# Changing an antibody Fv against a DUF2442 domain-containing protein

The surface this antibody covers is built from a few strands, a helix near the C terminus and neighbouring loops, and it mixes charged side chains with hydrophobic ones. It belongs to a DUF2442 domain-containing protein from Pseudomonadota, and the sequence here may be just one domain.

Target sequence: MHKHNIRQAKYHDGYKIFLGFDDGLKGIVDLKNFIFNNSFSAFKRLQDKNQFKNFILENHTLAWGNDLDLAPEFLYDLLKKTIKN

Starting Fv: VH: EVQLVESGGGLIQPGGSLRLSCAASGLTVGLRLMSWVRQAPGKGLEWVSVIFRDGDTDYADSVKGRFTISRDNSKNTLYLQMNSLRAEDTAVYYCARGLLSFSSWGQGTLVTVSS VL: DIQMTQSPSSLSASVGDRVTITCQASQDISYLLNWYQQKPGKAPKLLIYDASNLHTGVPSRFSGSGSGTDFTFTISSLQPEDIATYYCQQGSGYTTTFGQGTRLEIK

All structures and outcomes below are computed, so each shift in binding is a prediction that has not been measured. Binder residues are labelled VH or VL and numbered sequentially along each chain; residues with no chain label belong to the target. Each mutant is made from the best design so far, called the current lead, and compared with it.

## VH Leu31Tyr and VH Leu33Phe

What happens when two CDR-H1 leucines become aromatic? Predicted affinity falls. In the starting design, VH Leu31 only grazes Asp23, while VH Leu33 makes a backbone-to-backbone hydrogen bond with Asp23 and rests against it and Leu25. The mutant has no reliable modelled pose. The rings may be too bulky here, but the loss cannot be assigned to either one.

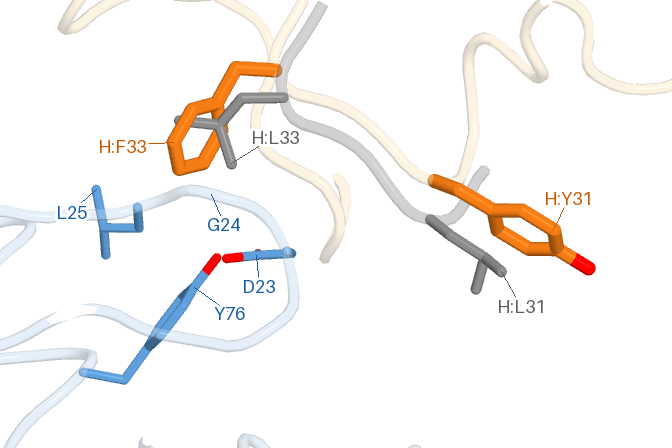
VH Leu31Tyr and VH Leu33Phe near Asp23, Gly24, Leu25 and Tyr76, with old side chains in gray, new ones in orange and target residues in blue. Dashes in these pictures mark polar contacts in a single prediction; only those that persist from model to model count as bonds in the text.

## VH Asp54Asn and VL Ser92Trp

How does a neutral amide in CDR-H2 fare alongside a large ring in CDR-L3? The pair lowers predicted affinity. VH Asp54 forms a salt bridge with Lys80 but also lies near the like-charged Asp77, and VL Ser92 has no consistent partner. Asparagine would remove the attraction along with the repulsion, and tryptophan needs far more room than serine. Either could matter, and the mutant's placement is too uncertain to say which.

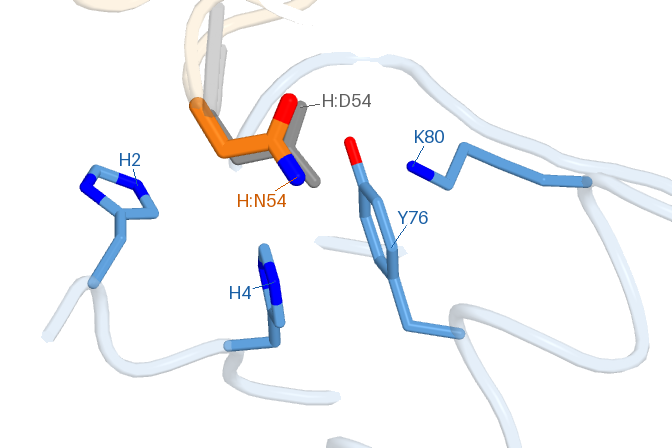
VH Asp54Asn, overlaid on the earlier pose, with His2, His4, Tyr76 and Lys80.

## VH Asp58Ser

Would a small, uncharged serine suit this CDR-H2 position? Predicted affinity falls. VH Asp58 lies against Lys84, and without it the Fv finds no dependable position on the target. Even with no salt bridge in the starting model, a negative charge beside that lysine is probably useful.

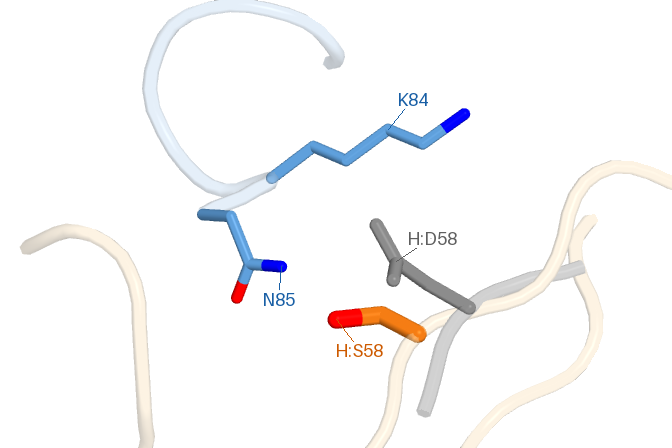
VH Asp58Ser with Lys84 and Asn85.

## VH Leu33Arg

What does a long, positive side chain do at this CDR-H1 site? It brings predicted affinity down. Arginine might seem a natural partner for Asp23, but the existing hydrogen bond runs between backbones, and VH Leu33 also covers the hydrophobic Leu25. No trustworthy pose emerges. Both mutants that enlarge this residue do worse, which suggests a snug site suited to leucine.

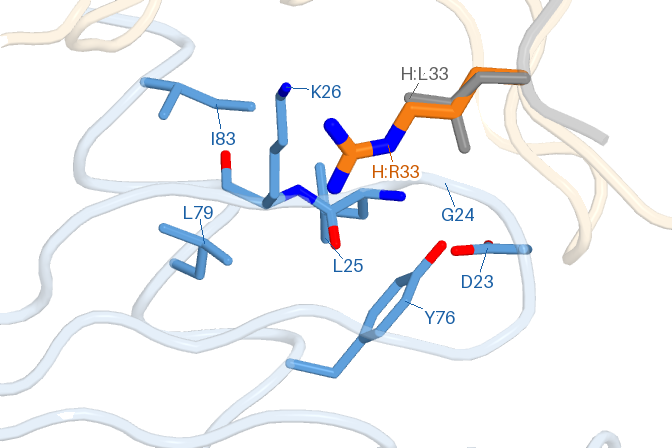
VH Leu33Arg, overlaid on the earlier pose, with Asp23, Gly24, Leu25, Lys26 and Tyr76.

## VL Leu32Glu

Is there a place for an acid in CDR-L1? Here, predicted affinity falls. VL Leu32 sits against Phe18 and Ile28, a hydrophobic patch on the strands. Glutamate would have to shed water there with no compensation from either side chain, a likely reason the complex can no longer be modelled with confidence.

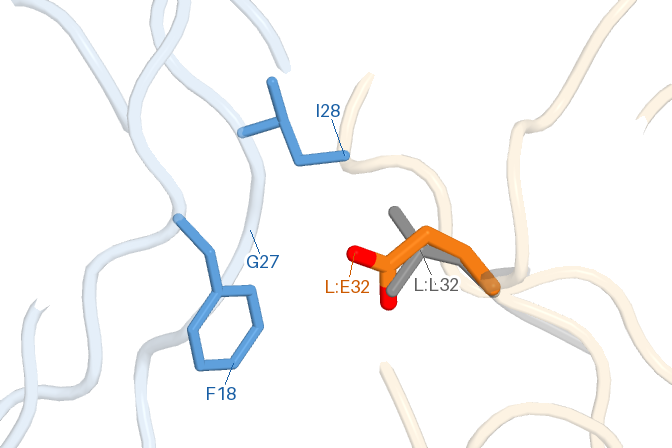
VL Leu32Glu, overlaid on the earlier pose, with Phe18, Gly27 and Ile28.

## VL Ser30Ile and VL Tyr94Arg

What if CDR-L1 gains an isoleucine while CDR-L3 trades a ring for a charge? Predicted affinity drops, so the starting design remains the current lead. VL Ser30 merely brushes His12 and Ile28. VL Tyr94 does much more, hydrogen bonding backbone to backbone with Ile83 and lying across Ile83, Lys84 and Asn85. Arginine beside Lys84 is a plausible problem, but the pose is unresolved and the two changes cannot be separated.

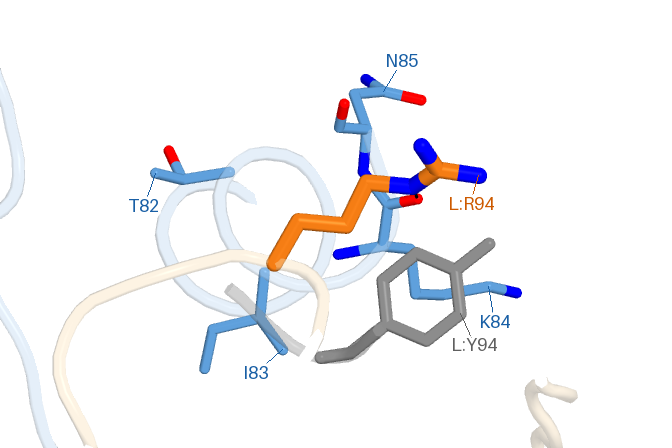
VL Tyr94Arg with Thr82, Ile83, Lys84 and Asn85.

## VL Tyr31Phe

Does removing one hydroxyl from CDR-L1 matter? Predicted affinity rises, and this mutant becomes the current lead. VL Tyr31 makes only glancing contact with Lys10 and Phe18, whereas phenylalanine settles against His12, Phe18 and Ile28. Without a polar tip, the ring presumably fits this largely hydrophobic patch more easily.

Elsewhere, VH Phe52 loses touch with Leu25 and VH Asp58 with Lys84, while VH Asp54 is no longer close to Asp77.

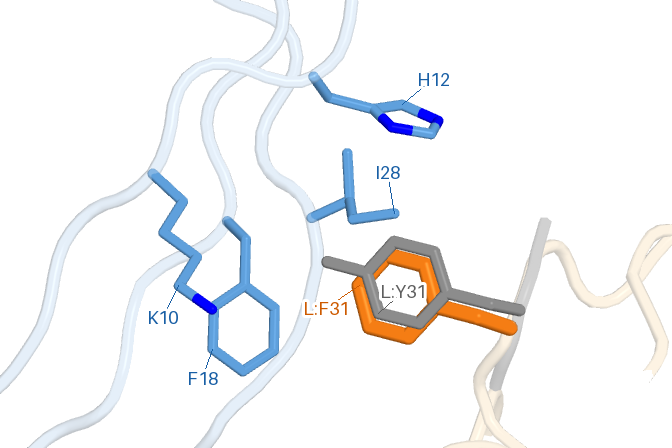
VL Tyr31Phe with Lys10, His12, Phe18 and Ile28.

## VL Gly93Leu

What comes of giving this CDR-L3 glycine a side chain? Predicted affinity rises, and the change is carried forward. VL Gly93 hardly reaches Ile83, but leucine leans on both Ile83 and Asn85. It appears to fill spare room at the end of the target's helix.

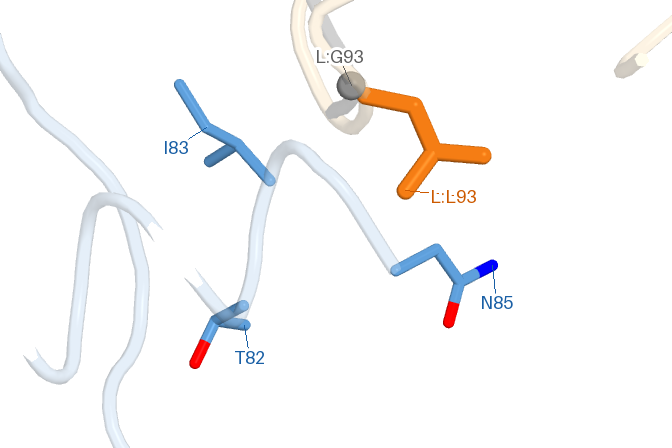
VL Gly93Leu with Thr82, Ile83 and Asn85.

## VL Tyr49His

How does a smaller ring fare at this framework position? Predicted affinity holds about steady, and the current lead stays. Tyrosine and histidine alike only skim Lys26, so the swap probably has little to add or take away.

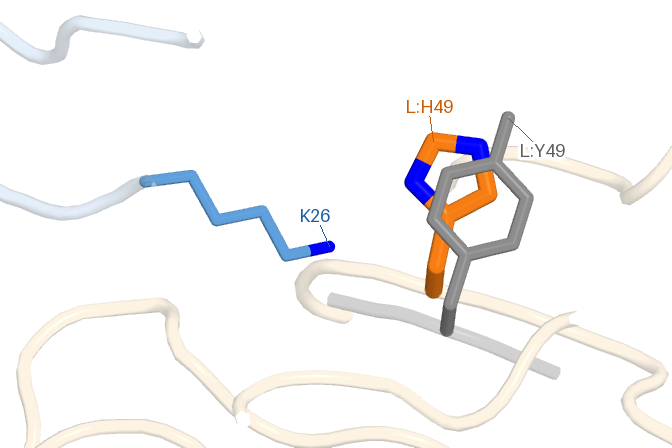
VL Tyr49His with Lys26.

## VH Leu99Ile

Does it matter where a CDR-H3 side chain branches? Predicted affinity falls, and leucine is kept. VH Leu99 has no lasting contact with the target, and isoleucine only brushes Leu25, so the contacts do not explain the result. Branching closer to the backbone may disturb the loop's shape.

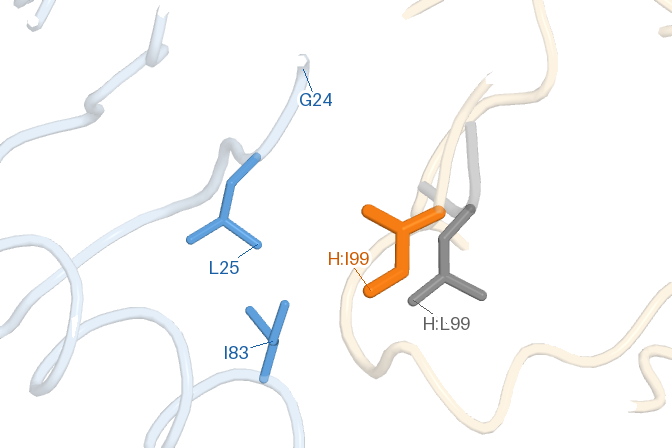
VH Leu99Ile with Gly24, Leu25 and Ile83.

## VH Asp54Trp

What follows when this CDR-H2 acid becomes the largest aromatic residue? Predicted affinity falls, so the change is dropped. The salt bridge from VH Asp54 to Lys80 disappears. Tryptophan instead lies against Lys3 and His4, hydrogen bonding to His4 and to the Lys3 backbone.

Nearby, VH Leu33 gains contact with Gly24 and VH Asp58 forms a salt bridge with Lys84, but VH Arg53 loses a hydrogen bond to the Lys3 backbone and VH Asp56 no longer nestles against Lys80. The new contacts seem not to repay what is lost. Together with the earlier asparagine mutant, this points to a preference for negative charge here.

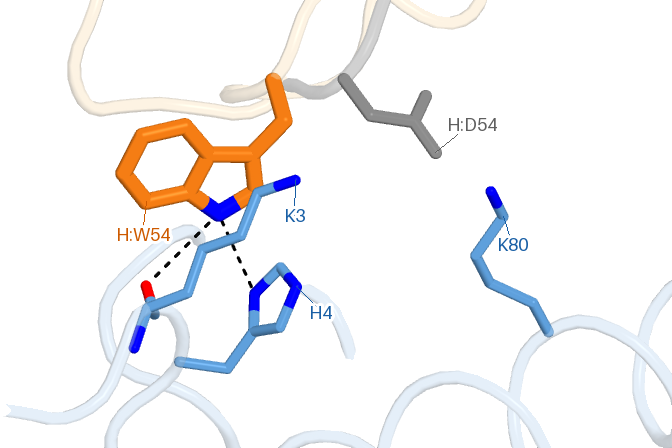
VH Asp54Trp with Lys3, His4 and Lys80.

## VH Phe52Tyr and VL Ser30Tyr

What do tyrosines in CDR-H2 and CDR-L1 do together? Predicted affinity rises sharply, and both join the current lead. VH Phe52 rests against Lys80, and tyrosine extends that contact to Lys84. VL Ser30, which by now hydrogen bonds to His12, gives way to a ring that covers His12 and Ile28 and hydrogen bonds to Lys16. VH Asp58 also gains a salt bridge with Lys84.

Tyrosine plausibly suits both sites because it offers a flat face for packing and a tip compatible with polar neighbours. How the gain divides between them is unknown.

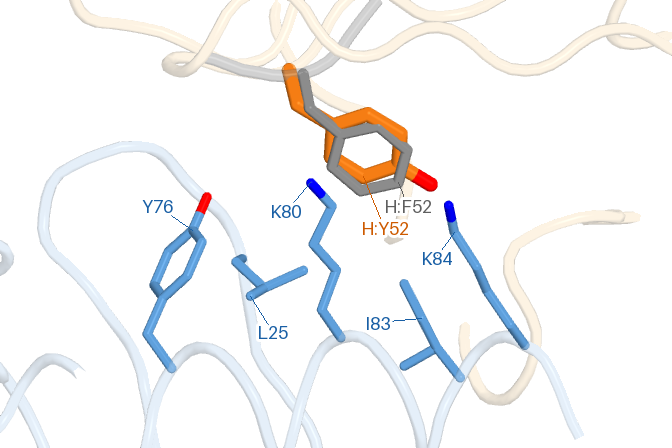
VH Phe52Tyr with Leu25, Tyr76, Lys80, Ile83 and Lys84.

## VH Arg32Pro and VL Tyr30Leu

How do proline in CDR-H1 and leucine in CDR-L1 compare with the residues they replace? Predicted affinity falls steeply, and neither is kept. In the current lead, VH Arg32 lies against Asp23, and VL Tyr30 spans His12, Ile28 and Lys16. Leucine cannot supply the hydrogen bond to Lys16, while proline removes a positive charge and constrains the backbone next to VH Leu33. With no credible pose, either or both may be responsible.

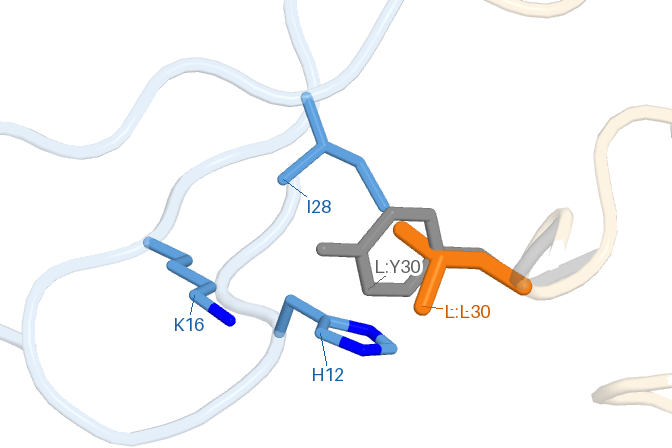
VL Tyr30Leu, overlaid on the earlier pose, with His12, Lys16 and Ile28.

## VH Asp56Leu

What about a hydrophobic residue of similar shape in place of this CDR-H2 aspartate? The fall in predicted affinity is large. VH Asp56 sits against Lys80 and forms salt bridges with both Lys80 and Lys84. Leucine cannot pair with either charge, and the modelled binding arrangement becomes unreliable. This single change suggests that the acid is an important anchor on the helix.

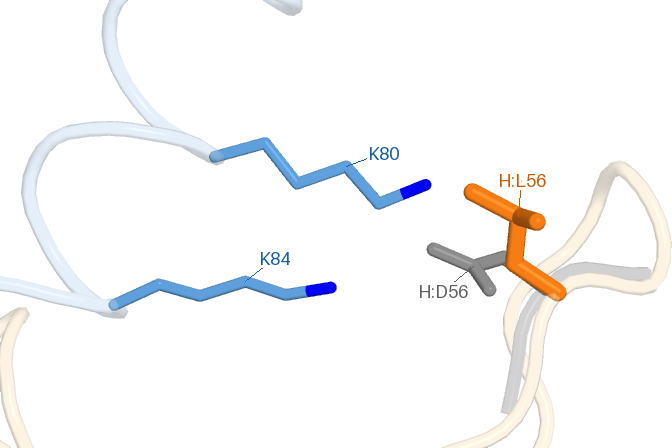
VH Asp56Leu, overlaid on the earlier pose, with Lys80 and Lys84.

## VH Leu99Ile with VH Tyr52 and VL Tyr30 in place

Does this CDR-H3 swap behave differently in the current lead? Predicted affinity falls again, this time by a wide margin. VH Leu99 just grazes Ile83, yet the isoleucine mutant cannot be placed with any certainty. So light a contact hardly accounts for the loss, and an indirect role in shaping CDR-H3 would fit both results.

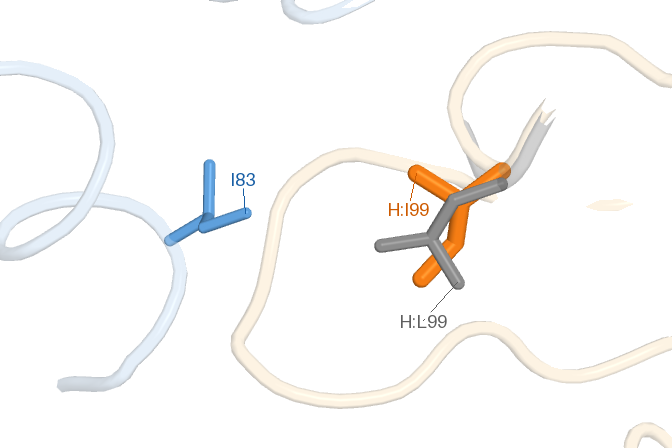
VH Leu99Ile, overlaid on the earlier pose, with Ile83.

## VH Tyr52Trp and VL Leu93Lys

What results from a broader ring in CDR-H2 and a lysine in CDR-L3? Predicted affinity rises, and both changes are kept. VH Tyr52 touches Lys80 and Lys84, and tryptophan adds Leu25 and Ile83, linking strand to helix. VL Lys93 retains the leucine's contact with Ile83 and hydrogen bonds to the backbones of Thr82 and Asn85. Its carbon chain can presumably do the packing while its amino group reaches backbone oxygens.

Meanwhile, the packing of VH Leu33 against Asp23 and of VH Asp56 against Lys80 is lost. The improvement belongs to the pair, since neither change is tried alone.

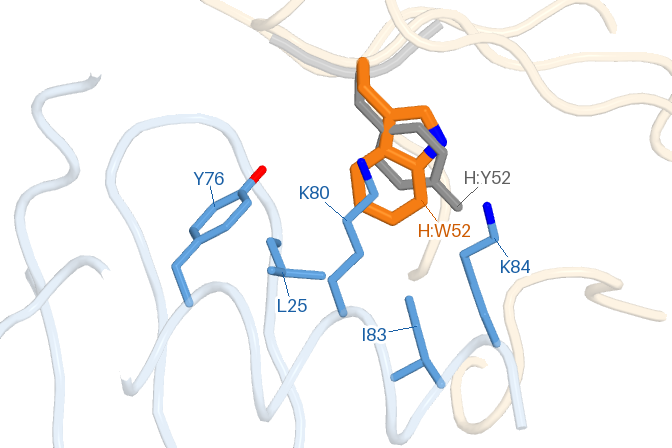
VH Tyr52Trp with Leu25, Tyr76, Lys80, Ile83 and Lys84.

## The resulting design

That last mutant is the best overall, with a confidently modelled interface and predicted affinity far above the start. Its net changes are VH Phe52Trp, VL Ser30Tyr, VL Tyr31Phe and VL Gly93Lys.

Final Fv: VH: EVQLVESGGGLIQPGGSLRLSCAASGLTVGLRLMSWVRQAPGKGLEWVSVIWRDGDTDYADSVKGRFTISRDNSKNTLYLQMNSLRAEDTAVYYCARGLLSFSSWGQGTLVTVSS VL: DIQMTQSPSSLSASVGDRVTITCQASQDIYFLLNWYQQKPGKAPKLLIYDASNLHTGVPSRFSGSGSGTDFTFTISSLQPEDIATYYCQQGSKYTTTFGQGTRLEIK

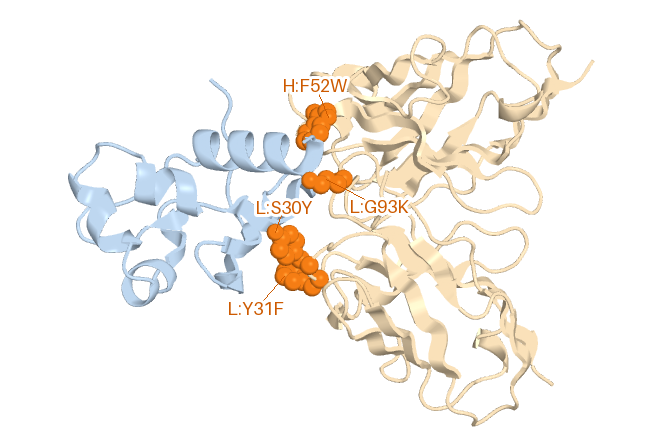
The whole final complex, with the target in pale blue, the binder in pale orange and side chains that differ from the start as orange spheres.

## What this target wants from a binder

At the helix, the predictions favor acids facing the lysines: VH Asp54 and VH Asp56 for Lys80, and VH Asp58 for Lys84. Beside them, a broad aromatic at VH 52 covers Leu25 and Ile83. The helix end suits a side chain long enough to reach Ile83 at VL 93, either leucine or lysine, together with VL Tyr94.

On the strands, they favor rings and hydrophobic residues over His12, Phe18 and Ile28, supplied by VL Tyr30, VL Phe31 and VL Leu32, with the tyrosine hydroxyl reaching Lys16.

Between these regions, VH Leu33 holds the Asp23 backbone and touches Leu25. The final model also pairs VH Arg53 with Asp22, VL Asp50 and VH Ser101 with Lys26, and VH Leu100 with Leu25, Lys26 and Ile83, although no mutant tests those binder positions.

The predictions argue against removing the CDR-H2 acids, putting an acid at VL 32, enlarging VH Leu33, or swapping VH Leu99 for isoleucine, however conservative that change looks.